# Refining an antibody against a Bacillaceae group-specific protein

The target is a group-specific protein from Bacillaceae: MFQDALRENVGSFVQIITAIDVINGTLLAVTDAAAVVRTSSSYGEPTDVTIPLVSITYVRIFSGVE

The starting antibody Fv, numbered sequentially along each chain: VH: QVQLQESGPGLVKPSETLSLTCTVSGGSISNSNVIWGWIRQPPGKGLEWIGSIDYSGGTAYNPSLKSRVTISVDTSKNQFSLKMNSMTAADTAVYYCARLDFIYDYSDNVIESAGFQYWGQGTLVTVSS VL: QSALTQPPSVSGAPGQRVAISCTGSSANIGGGNLVHWYQQLPRTAPKLLIYGNSNRPSGVPDRFSGSQSGTSASLVITGLQPEDEADYFCQSADRSLRGLVFGTGTKVTVL

All structures and outcomes here come from computed predictions, and none has been measured.

## 1. Heavy Y55F and Y104R

Heavy Y55F and Y104R come as a pair, and predicted binding worsens. In the parent sequence, Y55 only grazes target Q3 and D32, while Y104 rests on target A5. The mutant has no reliable pose, so either the lost hydroxyl at 55 or the new charge at 104 could be responsible. Neither is kept.

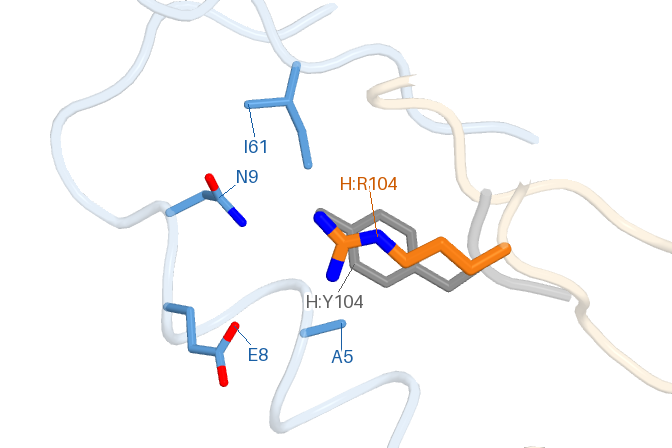
Heavy Y104R near target A5, E8, N9 and I61, with the old side chain gray, the new one orange and the target's residues blue. The close-ups each come from a single predicted structure, whose polar contacts are dashed; a bond that most other predictions lack is treated as absent in the text.

## 2. Heavy I111W

Our model estimates that heavy I111W diminishes binding. I111, in CDR-H3, nestles against target F2, L6 and V59 and makes a backbone hydrogen bond with V59. Tryptophan may be hard to accommodate in this loop as it stands, though the mutant's placement is too uncertain to tell. Isoleucine stays.

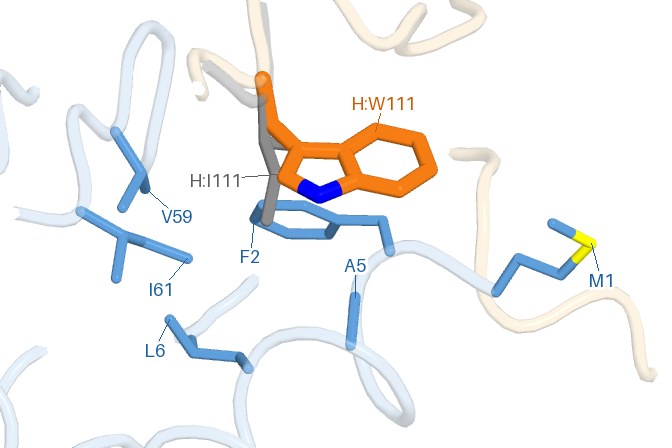
Heavy I111W with target M1, F2, A5, L6, V59 and I61.

## 3. Heavy F102L and I111V

With heavy F102L and I111V in place, predicted binding falls. Both original side chains touch target F2, and F102 also reaches target I56 and T57. Shrinking both could leave this hydrophobic patch underfilled, but there is no dependable pose to confirm it. The pair is dropped.

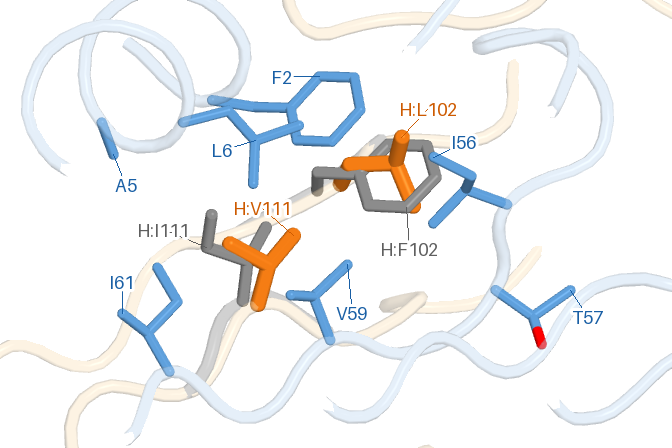
Heavy I111V and F102L with target F2, A5, L6, I56, T57, V59 and I61.

## 4. Heavy F102L

If you make heavy F102L alone, predicted binding stays about level. Leucine still touches target F2 but gives up I56 and T57, so those two contacts seem dispensable here. The previous loss therefore probably involves I111V, alone or in combination. The parent sequence keeps F102.

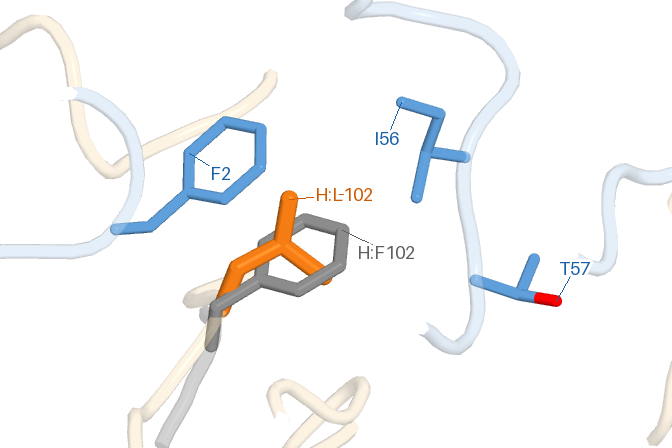
Heavy F102L beside target F2, I56 and T57.

## 5. Heavy S52T

The binder is changed by heavy S52T, and what follows is weaker predicted binding. S52, in CDR-H2, just brushes target V54. Threonine's extra methyl group might crowd the site, but the mutant cannot be placed reliably enough to check. Serine stays.

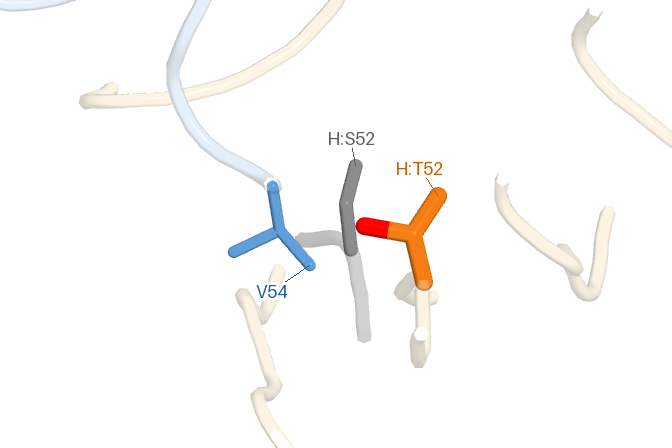
Heavy S52T next to target V54.

## 6. Light R95W

The light R95W mutant, set against the parent sequence, is predicted to be a weaker binder. R95, in CDR-L3, lies against target D21, where a flexible, positive side chain plausibly suits the acid better than a rigid, neutral ring. No trustworthy pose emerges, and the replacement is discarded.

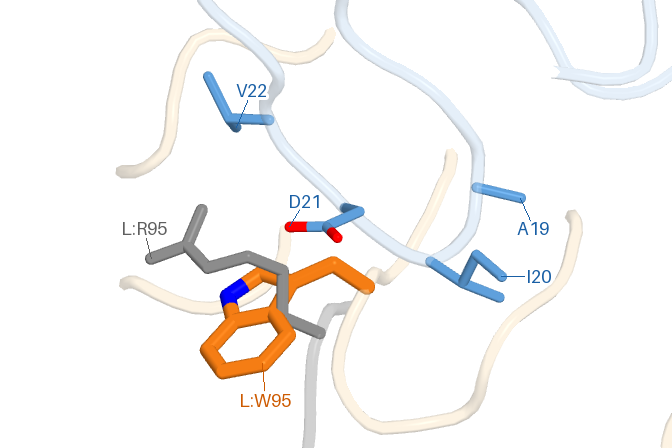
Light R95W with target A19, I20, D21 and V22.

## 7. Heavy N33D

Next comes heavy N33D, and predicted binding improves. Both asparagine and aspartate at this CDR-H1 position touch target M1 and F2 and hydrogen-bond to the F2 backbone. The likely difference is charge: F2 begins a helix, where exposed backbone NH groups welcome a carboxylate. D33 joins the parent sequence.

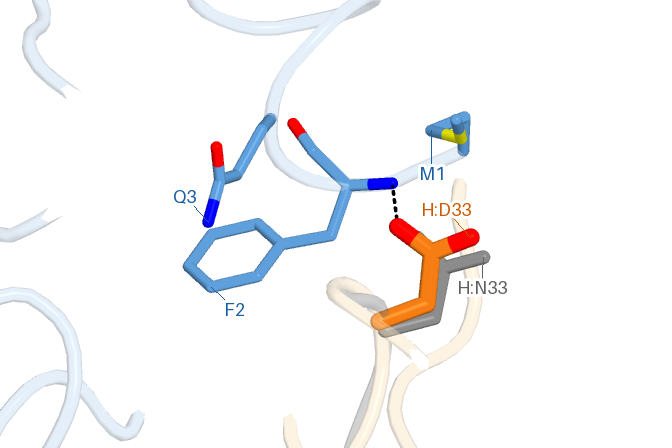
Heavy N33D with target M1, F2 and Q3.

## 8. Heavy I111W with D33 present

Our model estimates that heavy I111W, made in the updated parent sequence, sharply diminishes binding. Tryptophan keeps target F2 and the backbone bond to V59, but trades packing on L6 and V59 for M1 and A5. Heavy D54 also loses target V54, and heavy Y104 loses target A5. The ring may be nudging its neighbors out of position, and it is not kept.

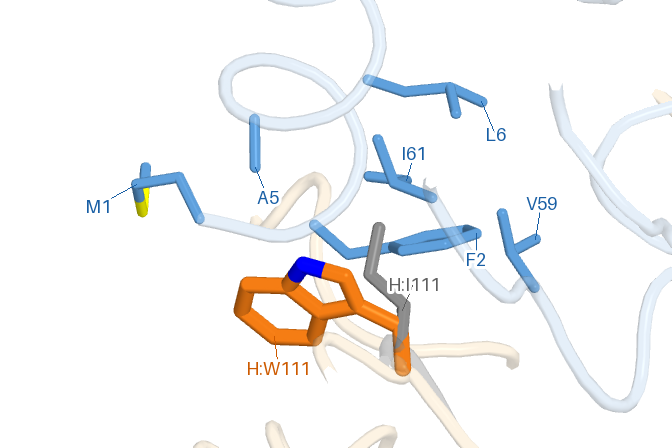
Heavy I111W among target M1, F2, A5, L6, V59 and I61.

## 9. Heavy S56Y

With heavy S56Y in place, predicted binding falls steeply. Serine in CDR-H2 sits against target D32, and tyrosine touches both D32 and Q3. The added contact does not explain the loss, though the ring could be too bulky for this edge of the interface. S56 remains.

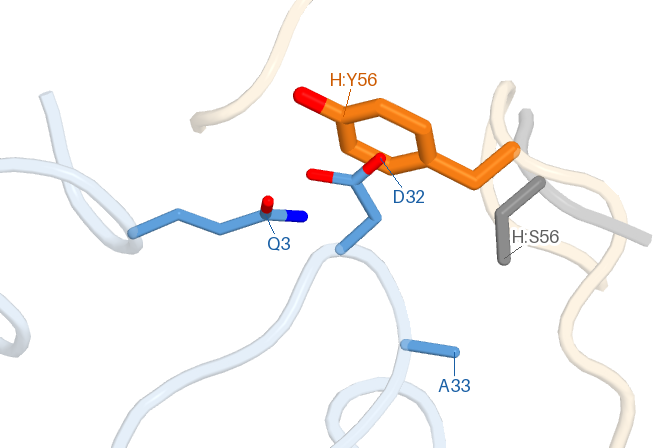
Heavy S56Y near target Q3, D32 and A33.

## 10. Heavy I111W and S113A

If you make heavy I111W and S113A together, predicted binding goes up substantially. W111 again covers target M1, F2 and A5 and keeps the backbone bond to V59. A113, like serine, touches target T57 and pairs with its backbone. Heavy Y55 gains packing on target D32, while heavy F102 loses T57 and heavy Y104 loses A5.

Only S113A separates this mutant from mutant 8, so alanine makes the difference when tryptophan is present. Removing the hydroxyl may let the loop settle around the larger ring, with heavy D54 now keeping its contact with target V54. S113A is never tried alone, so its independent effect is unknown. Both replacements are carried forward.

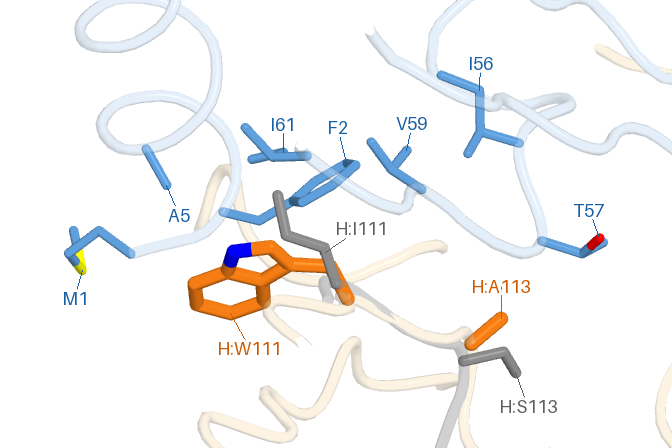
Heavy I111W and S113A with target M1, F2, A5, I56, T57, V59 and I61.

## 11. Heavy D33N

The binder is changed by heavy D33N, a reversion, and the predicted result is a large impairment. Local contacts with target M1 and F2 persist, which again points to charge. Farther away, heavy Y55 loses target D32 and heavy D54 loses target V54. A new hydrogen bond from heavy S56 to the target D32 backbone and renewed heavy F102 packing on T57 apparently cannot compensate. D33 stays.

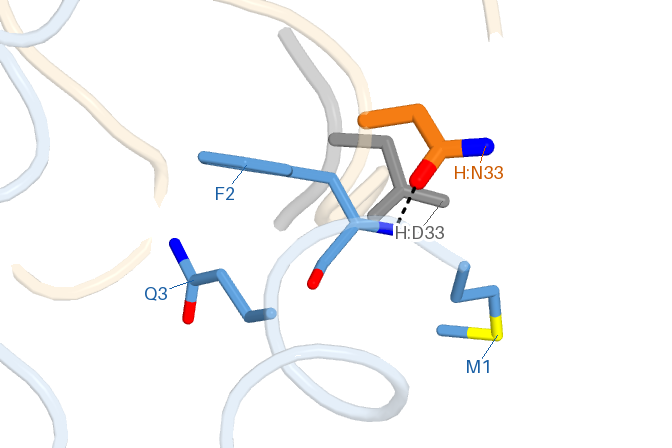
Heavy D33N beside target M1, F2 and Q3.

## 12. Heavy Y106S

The heavy Y106S mutant is predicted to bind more strongly than the parent sequence. Neither residue at this CDR-H3 position touches the target consistently, so contacts offer no explanation. An indirect effect on loop shape is possible. S106 is carried forward.

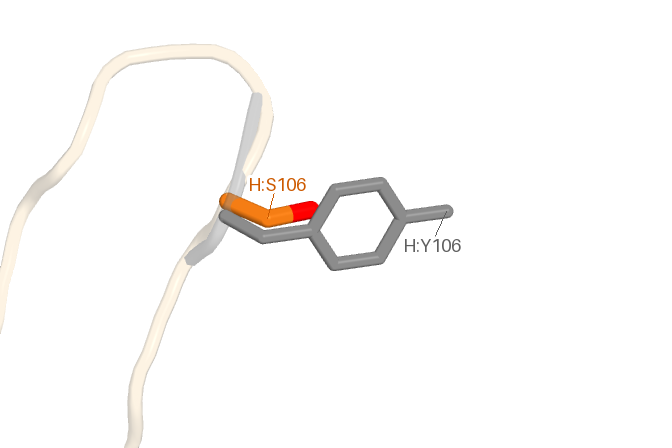
Heavy Y106S, with no target residue close enough to be drawn.

## 13. Heavy N109G

Here the replacement is heavy N109G, and predicted binding worsens greatly. Asparagine packs against target I61 and hydrogen-bonds to its backbone through both side chain and main chain. Glycine retains only the main-chain bond and probably loosens the loop too. N109 is retained.

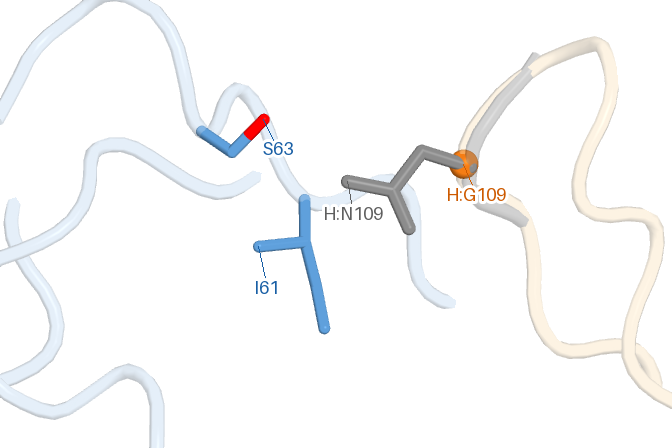
Heavy N109G with target I61 and S63.

## 14. Heavy S52G and D108S

Our model estimates that heavy S52G with D108S greatly diminishes binding. S52 and D108 make only glancing contact with target V54 and R60, respectively, and the mutant has no convincing pose. Extra flexibility at 52 or a lost attraction to R60 could matter, but the effects cannot be separated. Both are dropped.

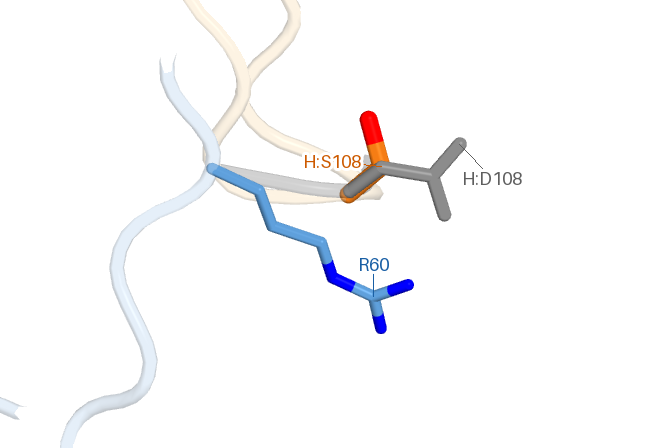
Heavy D108S near target R60.

## 15. Heavy Y55I

With heavy Y55I in place, predicted binding falls sharply. In this parent sequence, Y55 both packs against target D32 and hydrogen-bonds to it. Isoleucine, shorter and lacking a hydroxyl, makes no lasting target contact, which likely outweighs a new bond from heavy D54 to the target V54 backbone. Tyrosine stays.

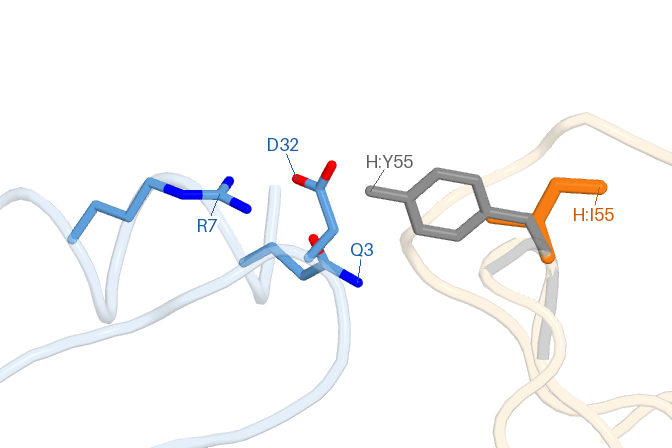
Heavy Y55I with target Q3, R7 and D32.

## 16. Heavy F102I and V110L

If you make heavy F102I and V110L, predicted binding goes down markedly. I102 keeps target F2 but loses I56, while L110 touches target Y58 and R60 just as valine does. Heavy Y55 gains a hydrogen bond to target Q3, and light L34 gains contact with Y58.

F102L also lost I56 without a clear penalty in an earlier parent sequence, so that contact is an incomplete explanation. Changed side-chain branching at either position might matter. Neither replacement is kept.

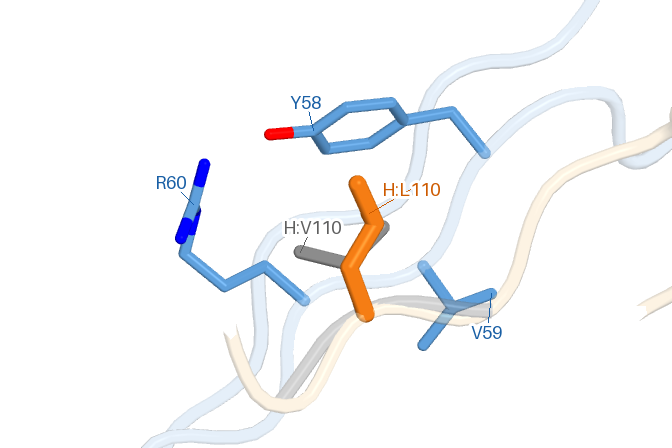
Heavy V110L against target Y58, V59 and R60.

## The resulting antibody

The best design overall is mutant 12, which carries heavy N33D, Y106S, I111W and S113A. Its modelled interface is confident, and its predicted binding is far better than that of the starting antibody.

Its sequence is: VH: QVQLQESGPGLVKPSETLSLTCTVSGGSISNSDVIWGWIRQPPGKGLEWIGSIDYSGGTAYNPSLKSRVTISVDTSKNQFSLKMNSMTAADTAVYYCARLDFIYDSSDNVWEAAGFQYWGQGTLVTVSS VL: QSALTQPPSVSGAPGQRVAISCTGSSANIGGGNLVHWYQQLPRTAPKLLIYGNSNRPSGVPDRFSGSQSGTSASLVITGLQPEDEADYFCQSADRSLRGLVFGTGTKVTVL

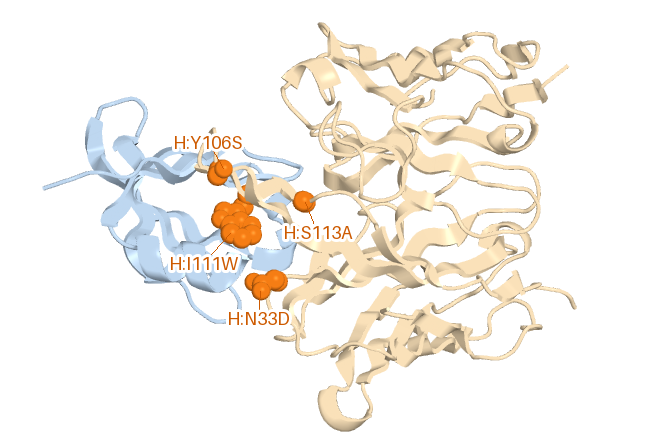
The whole final complex, with the target pale blue, the binder pale orange and the side chains that differ from the start as orange spheres.

## What this target wants

The predictions favor a CDR-H3 that runs along the target's strand, with heavy positions 109, 111 and 113 pairing backbone to backbone with target I61, V59 and T57. Asparagine at 109 adds a side-chain hydrogen bond, and valine at 110 rests on target Y58 and R60.

Around target F2, they favor hydrophobic cover from heavy F102 and W111, provided tryptophan comes with alanine at 113. The start of that helix prefers an acid at heavy 33, where aspartate ends up bonding to the backbone of target M1, F2 and Q3.

At target D32, the favored arrangement is a hydrogen-bonding tyrosine at heavy 55 beside a small serine at 56. Heavy I35 and D54 cover target V54, while light A93, R95 and R98 meet the loop at target A19 and I20. Away from the target, serine is preferred to tyrosine at heavy 106.

The predictions argue against neutralizing heavy D33, stripping the side chain from N109, replacing Y55 with isoleucine, or pairing W111 with S113. They also disfavor either tested mutant that alters heavy S52, and large rings at heavy 56 or light 95.